Nanobody design against a NIPSNAP domain-containing protein

The nanobody covers a surface of helices and strands on a NIPSNAP domain-containing protein from an Actinomycetota bacterium, where aromatic and aliphatic side chains mix with acidic ones. All structures and effects on binding described here are computed, not measured.

Target sequence: MTRIADVDYYEPKPGQAMAMLGQFAEAKALMIKAGASEVVVAQSQGGTSPGTFVFQVQYESGATFGATVDGLTTNQAWMEFWARISENPTATLVRHEMFTGVDI

Starting nanobody, numbered sequentially rather than by an antibody scheme: QVQLQESGGGLVQAGGSLRLSCAASGSISNFLATTWYRQAPGKQREWVATMSLTGKTTYASSVEGRFTLSRDNAKNTVYLQMNSLKPEDTAVYYCNLFRYFASYWGQGTQVTVSS

Predicted starting complex, target first:
């Protein structure tokens, strides 16, 4: 199975870091219920974008990723959460990366 | 930063057709879904249709059977084909791209359907 990591880097808007982290916690719970295998939240401490926050959603396979994303289009809890986020954004997307697992 | 530009709106007689385009300045395959909304004067913004990253489409009951989503990933463009238009379809149409915590909107395109 090809594991997937869908990784977003966010910069909180001024004064909004705690609000953003609260939204991350809510989104983590929603994504796990929707089919993600894990959600990792971290803060970059160096490199290209120090201080940005990572929101990484993991999936067991490409098939699970596709099914989860398709399910979001009819997931009422997700759509209600998304409406709130869209009306009162707390963060800016800096970068997105997608990885596939490499077995070694 | 992704920028969206809707186009293809205009004035059309009832029963007619229009094709809206939503062109993105970046890859649309990086987003979880592409969504069309519409807003008539004095009304709340209404969901119209969504295409997921895998291409699955879902429609509001008021437009199902008349509207069709498609996309061209090479051109970073999503299309909304609107057939059998009714005066009730008169609105500004907005496209939206989103990821987990980021939402991008276009400026809107006006569709006016005369009776």
């Amino acid at each position: 199975m090809t594991r997937i990591a869908d990784v977003d880097y966010y910069e909180p808007k001024p004064g909004q870091a705690m609000a953003m982290l609260g939204q991350f916690a809510e989104a983590k719970a929603l994504m796990i219920k929707a089919g993600a295998s894990e959600v990792v939240v971290a803060q970059s401490q160096g490199g290209t974008s120090p201080g940005t926050f990572v929101f990484q959603v993991q999936y067991e396979s490409g098939a699970t990723f596709g099914a989860t994303v398709d399910g979001l289009t009819t997931n009422q809890a997700w759509m209600e959460f998304w409406a709130r986020i869209s009306e009162n954004p707390t963060a800016t997307l800096v970068r997105h990366e997608m990885f596939t697992g490499v077995d070694i | 930063q992704v920028q969206l530009q809707e186009s293809g709106g205009g004035l059309v007689q009832a029963g007619g057709s229009l094709r809206l385009s939503c062109a993105a300045s970046g890859s649309i395959s990086n987003f979880l879904a592409t969504t069309w909304y519409r807003q008539a004067p004095g009304k709340q913004r209404e969901w119209v249709a969504t295409m997921s990253l895998t291409g699955k489409t879902t429609y509001a009951s008021s437009v199902e059977g008349r509207f069709t989503l498609s996309r061209d990933n090479a051109k970073n463009t999503v299309y909304l084909q609107m057939n059998s238009l009714k005066p009730e379809d008169t609105a500004v149409y907005y496209c939206n791209l989103f990821r987990y915590f980021a939402s991008y909107w276009g400026q809107g395109t006006q569709v006016t359907v005369s009776s």

In the starting design, the first reference, CDR2 lies along the target's helical stretch from Phe65 to Thr74. CDR3 reaches the strands and neighbouring helices with Arg99, Tyr100 and Phe101.

The first candidate combines Ser52→Thr in CDR2 with Tyr100→Phe and is predicted to bind more weakly. Thr52 keeps the hydrogen bond to target Asp70 and adds packing. Phe100 still lies against target Met31, Phe55 and Val57 but, lacking a hydroxyl, loses the hydrogen bonds to Asp6 and Tyr59. Either mutation could be responsible, and the reference stays.

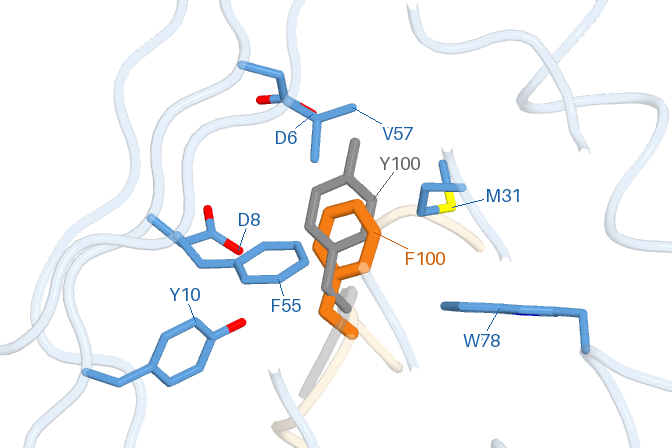
Tyr100→Phe, with the old side chain gray, the new one orange, and target residues including Asp6, Met31 and Phe55 blue. Dashes in these pictures mark polar contacts in a single prediction; some don't hold up in repeat predictions, and the text doesn't count them.

With Leu53→Ser in CDR2 and Phe98→Lys in CDR3, predicted affinity rises. Leu53 rested on target Phe65, which serine only grazes. Lys98 keeps the phenylalanine's contact with target Trp82 but not Trp78. Elsewhere, binder Ile28 gains target Leu93 and His96, while binder Phe101 leaves Ala27 and Phe55. The loops may settle more favorably overall, though neither mutation can be credited alone. This becomes the reference.

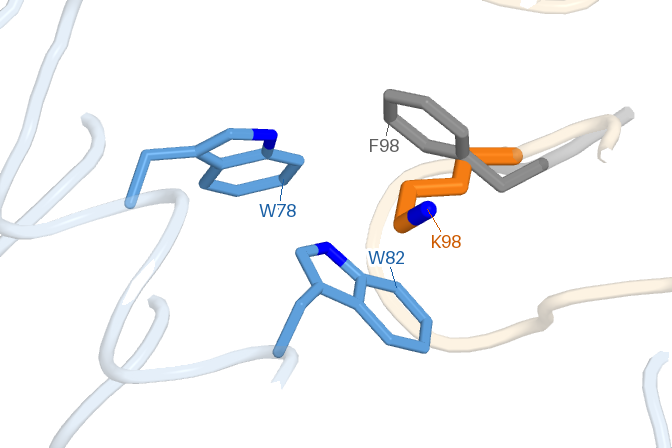
Phe98→Lys beside target Trp78 and Trp82.

Leu32→Arg in CDR1 together with Ser53→Met gives a poorer predicted binder. Leu32 lightly brushed the target, whereas arginine finds no lasting partner. Met53 gains target Val69, but binder Ile28 and Arg99 lose, respectively, packing and a hydrogen bond with target His96, which may outweigh that gain.

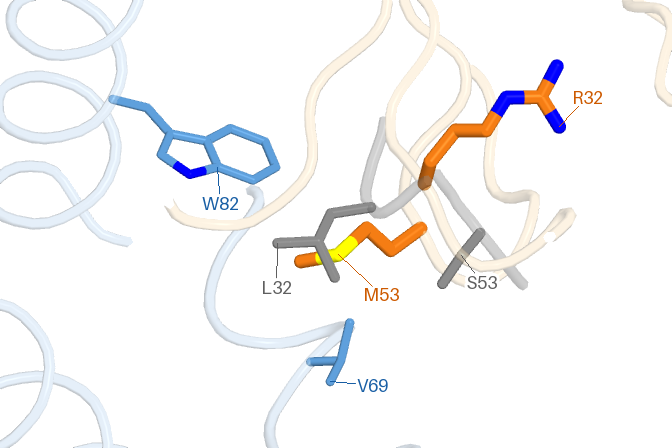
Leu32→Arg and Ser53→Met near target Val69 and Trp82, with the old binder overlaid on the new pose.

Tyr100→Ser alone is predicted to bind far more weakly. Tyrosine spanned target Met31, Phe55 and Val57 while hydrogen bonding to Asp6 and Tyr59; with serine, the nanobody cannot be placed reliably. Serine is probably too small to fill this largely hydrophobic pocket.

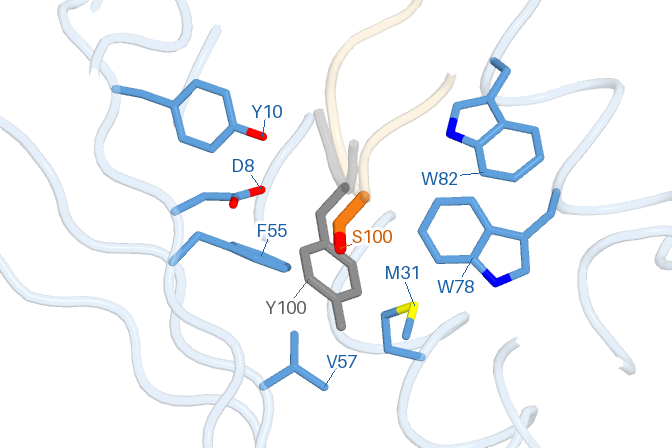
Tyr100→Ser among target residues including Met31, Phe55 and Val57.

The candidate carrying Phe101→Val is predicted to bind more tightly. Valine preserves the backbone hydrogen bond to target Tyr10 and the packing against Tyr10 and Phe24, trading Gln23, Phe81, Ile85 and Ala91 for Phe55. Binder Ser27 also gains a hydrogen bond to the backbone of target Val94. A compact hydrophobic side chain seems to seat the loop better than the broad ring. Val101 joins the reference.

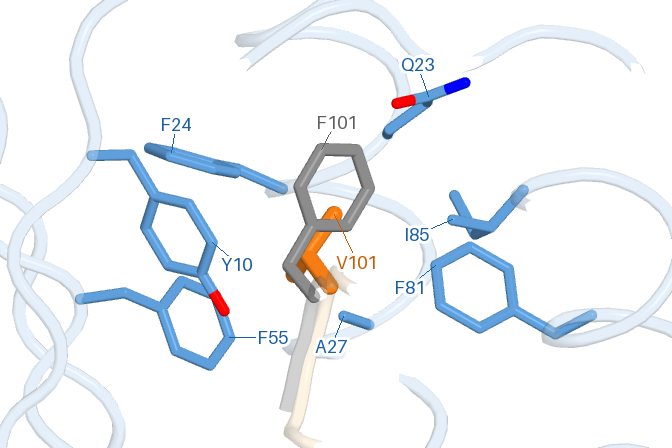
Phe101→Val with target residues including Tyr10, Phe24 and Phe55.

On mutating Tyr100→Trp, predicted affinity falls sharply. The indole still meets target Met31, Phe55 and Val57 and reaches Trp78, without tyrosine's hydrogen bonds. The nanobody shifts, and CDR1 loses contacts with the target strand from Leu93 to Val94 and Arg95. The larger ring apparently fits only by displacing other parts of the interface.

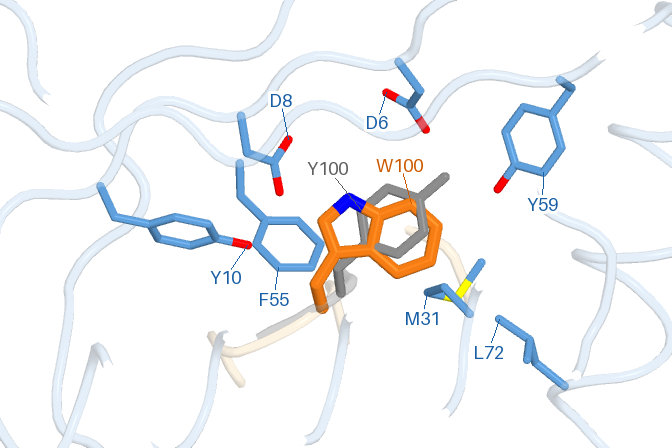
Tyr100→Trp amid target residues including Asp6, Met31, Phe55 and Tyr59.

Pairing Asn30→Gly in CDR1 with Thr50→Asp in CDR2 makes a much poorer predicted binder. Asn30 lay against target His96 and Thr50 against target Thr73, but the candidate has no dependable binding geometry. Glycine may loosen its loop, or aspartate may be unwelcome near the helix bearing target Asp70.

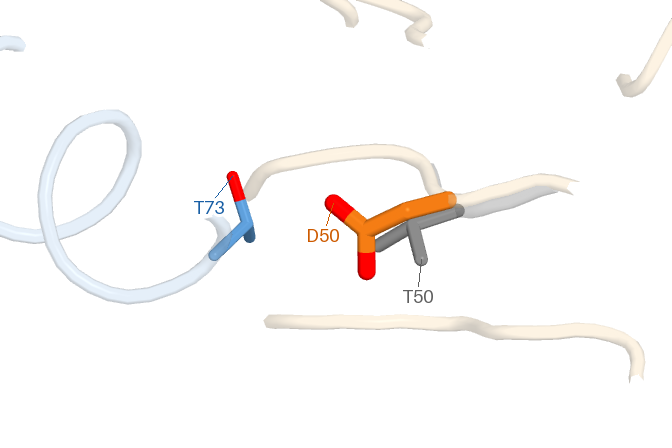
Thr50→Asp beside target Thr73, with the candidate overlaid on the reference pose.

Ser27→Asn in CDR1 plus Thr50→Glu is predicted to bind much more weakly. No trustworthy complex emerges to show what becomes of the contacts with target Val94 and Thr73. An acid at binder position 50 is common to this candidate and the previous one, making it a suspect, although neither tests it alone.

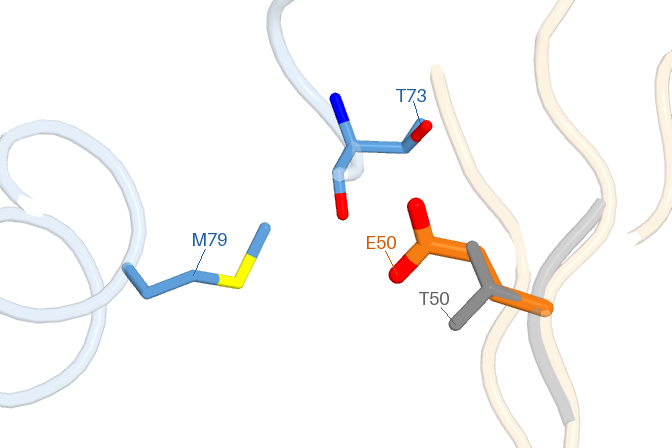
Thr50→Glu near target Thr73 and Met79, with the candidate overlaid on the reference pose.

With Tyr100→Asp, predicted affinity falls steeply, and the nanobody's position becomes uncertain. Aspartate removes the ring that covered target Met31, Phe55 and Val57 and would bring negative charge near target Asp6 and Asp8. Lost packing and repulsion probably both contribute.

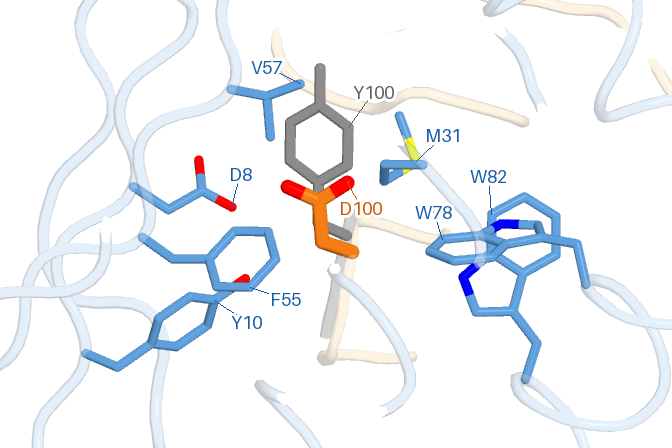
Tyr100→Asp with target residues including Asp8, Met31 and Phe55.

The candidate with Arg99→Lys and Val101→Tyr is a far poorer predicted binder. Lysine retains the salt bridges to target Asp6 and Asp8 but not the hydrogen bonds to His96 and Trp82. Tyr101 touches more of the target than valine did, adding hydrogen bonds to Gln23 and Thr90, yet CDR1 loses contacts along target Leu93 to Arg95. Local gains may thus come at the expense of the wider fit.

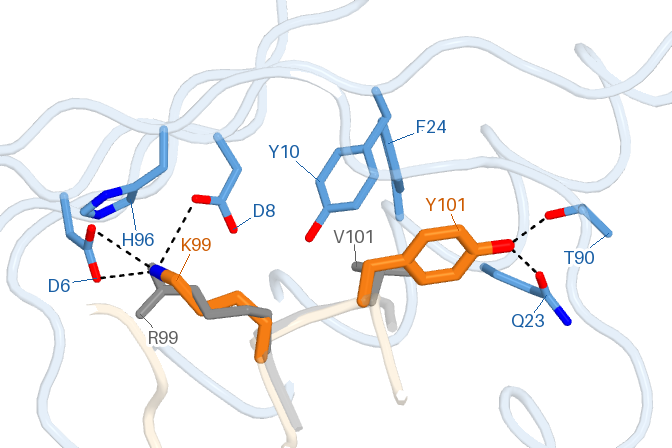
Arg99→Lys and Val101→Tyr with target residues including Asp6, Asp8, Gln23 and Thr90.

Predicted affinity falls with Asn30→Ser and Val101→Ser.

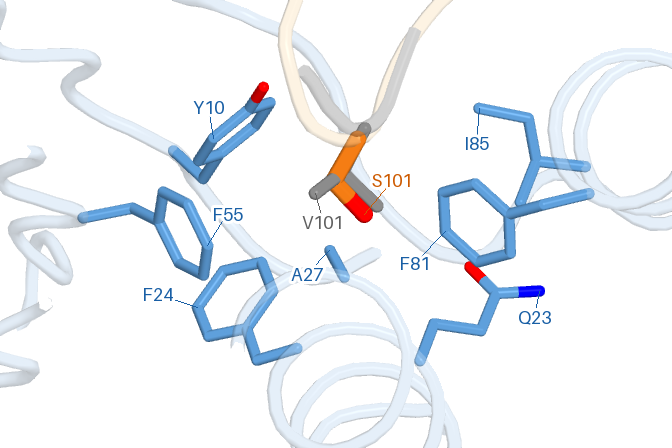
Val101→Ser near target residues including Tyr10, Phe24 and Phe55.

Ile28→Pro in CDR1, combined with Tyr100→Arg, is predicted to bind far more weakly. Proline gives up isoleucine's packing on target Leu93, Arg95 and His96. Arg100 forms salt bridges with target Asp6 and Asp8 but loses Met31 and the hydrogen bond to Tyr59. Complementary charge does not appear to repay the packing lost at the two sites.

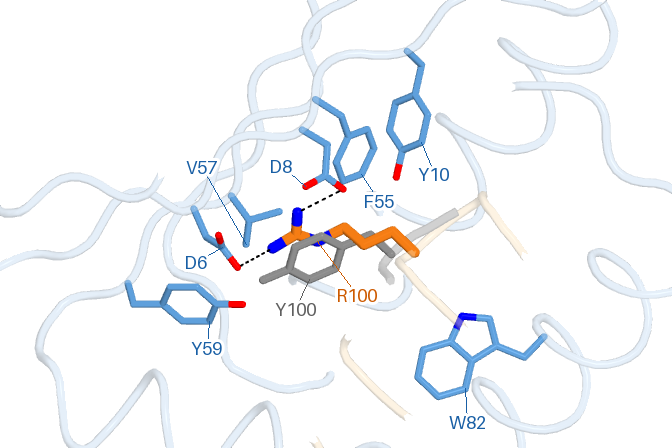
Tyr100→Arg with target residues including Asp6, Asp8, Phe55 and Val57.

Ala33→Gln in CDR1, combined with Tyr100→Phe, yields a better predicted binder. Alanine hardly reached target Thr73, whereas glutamine hydrogen bonds to target Trp78 and the backbone of Leu72. Phe100 sheds the hydroxyl's bonds but keeps the pocket filled and gains a backbone hydrogen bond to target Tyr10. Since Tyr100→Phe also appeared in the first candidate, Gln33 is a plausible source of the gain, but the backgrounds differ and it is not isolated. Both mutations enter the reference.

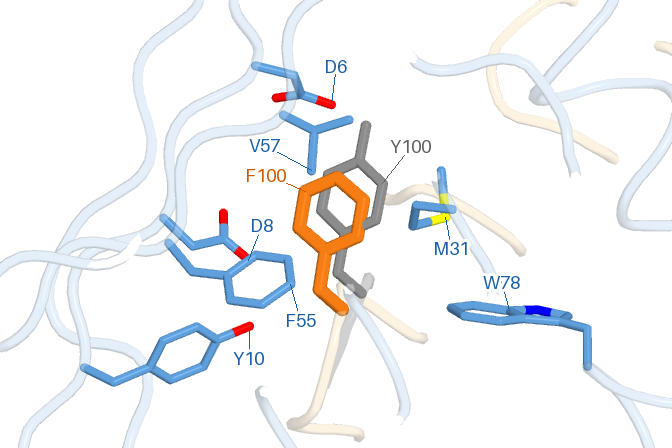
Tyr100→Phe among target residues including Tyr10, Met31, Phe55 and Val57.

After Leu32→Met, predicted affinity falls substantially. Leucine sat against target Trp78, while methionine contacts Leu93 instead, and neighbouring binder Gln33 loses its hydrogen bond to Trp78. The branched leucine may help hold this part of CDR1 against the target helix.

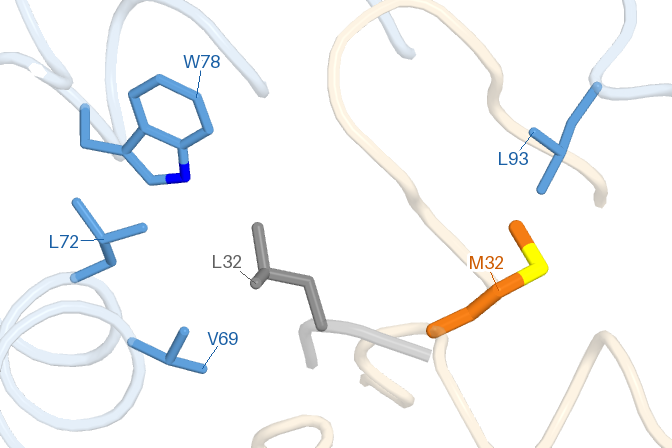
Leu32→Met with target Val69, Leu72, Trp78 and Leu93.

Arg99→His with the reversion Phe100→Tyr is a much poorer predicted binder. Arginine paired with target Asp6 and Asp8 and hydrogen bonded to His96; the candidate has no reliable placement. Tyrosine served in earlier references, so suspicion falls on histidine, which is shorter than arginine and mostly neutral.

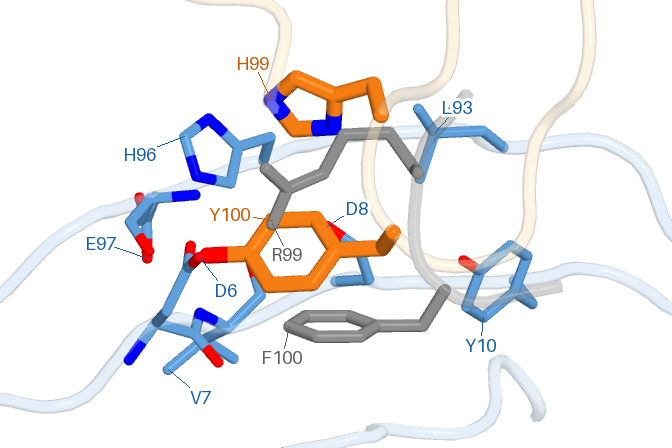
Arg99→His and Phe100→Tyr near target Asp6, Asp8 and His96, with the candidate overlaid on the reference pose.

Given Arg99→Phe and Val101→Ile, the nanobody is predicted to bind far more weakly, and its bound arrangement is unresolved. Phenylalanine cannot replace the salt bridges to target Asp6 and Asp8, a likely cost, though isoleucine's extra bulk near target Tyr10 and Phe24 may also matter.

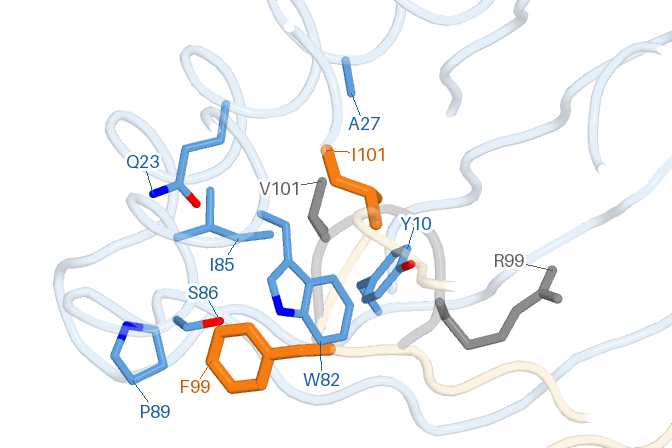
Arg99→Phe and Val101→Ile near target Tyr10, Gln23 and Trp82, with the candidate overlaid on the reference pose.

The best design carries Ala33→Gln, Leu53→Ser, Phe98→Lys, Tyr100→Phe and Phe101→Val. It is predicted to bind much more tightly than the start, with a confidently modelled interface.

Final sequence: QVQLQESGGGLVQAGGSLRLSCAASGSISNFLQTTWYRQAPGKQREWVATMSSTGKTTYASSVEGRFTLSRDNAKNTVYLQMNSLKPEDTAVYYCNLKRFVASYWGQGTQVTVSS

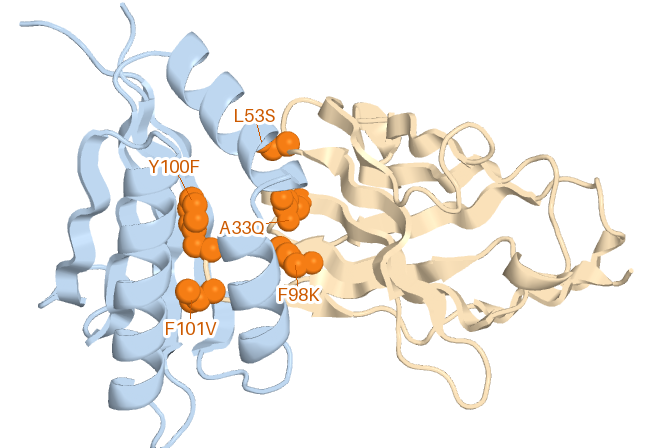
The final complex, with the target pale blue, the binder pale orange and side chains that differ from the start as orange spheres.

The predictions favor an interface centred on binder positions 99 to 101. Arginine at 99 suits target Asp6, Asp8 and His96. Position 100 calls for phenylalanine or tyrosine against target Met31, Phe55 and Val57. At 101, compact, hydrophobic valine suits target Tyr10 and Phe24. Around this core, the favored binder has Ile28 on the target's Leu93 strand, Leu32 and Gln33 at target Trp78, Lys98 on target Trp82, and the small polar Ser52 and Thr54 hydrogen bonded to target Asp70.

The predictions argue against small, acidic or oversized residues at binder position 100 and methionine at 32. On the less certain evidence of paired mutations, they also discourage replacing Arg99, acids at 50, arginine at 32 or 100, serine or tyrosine at 101, and changes that pull Ile28 off its strand.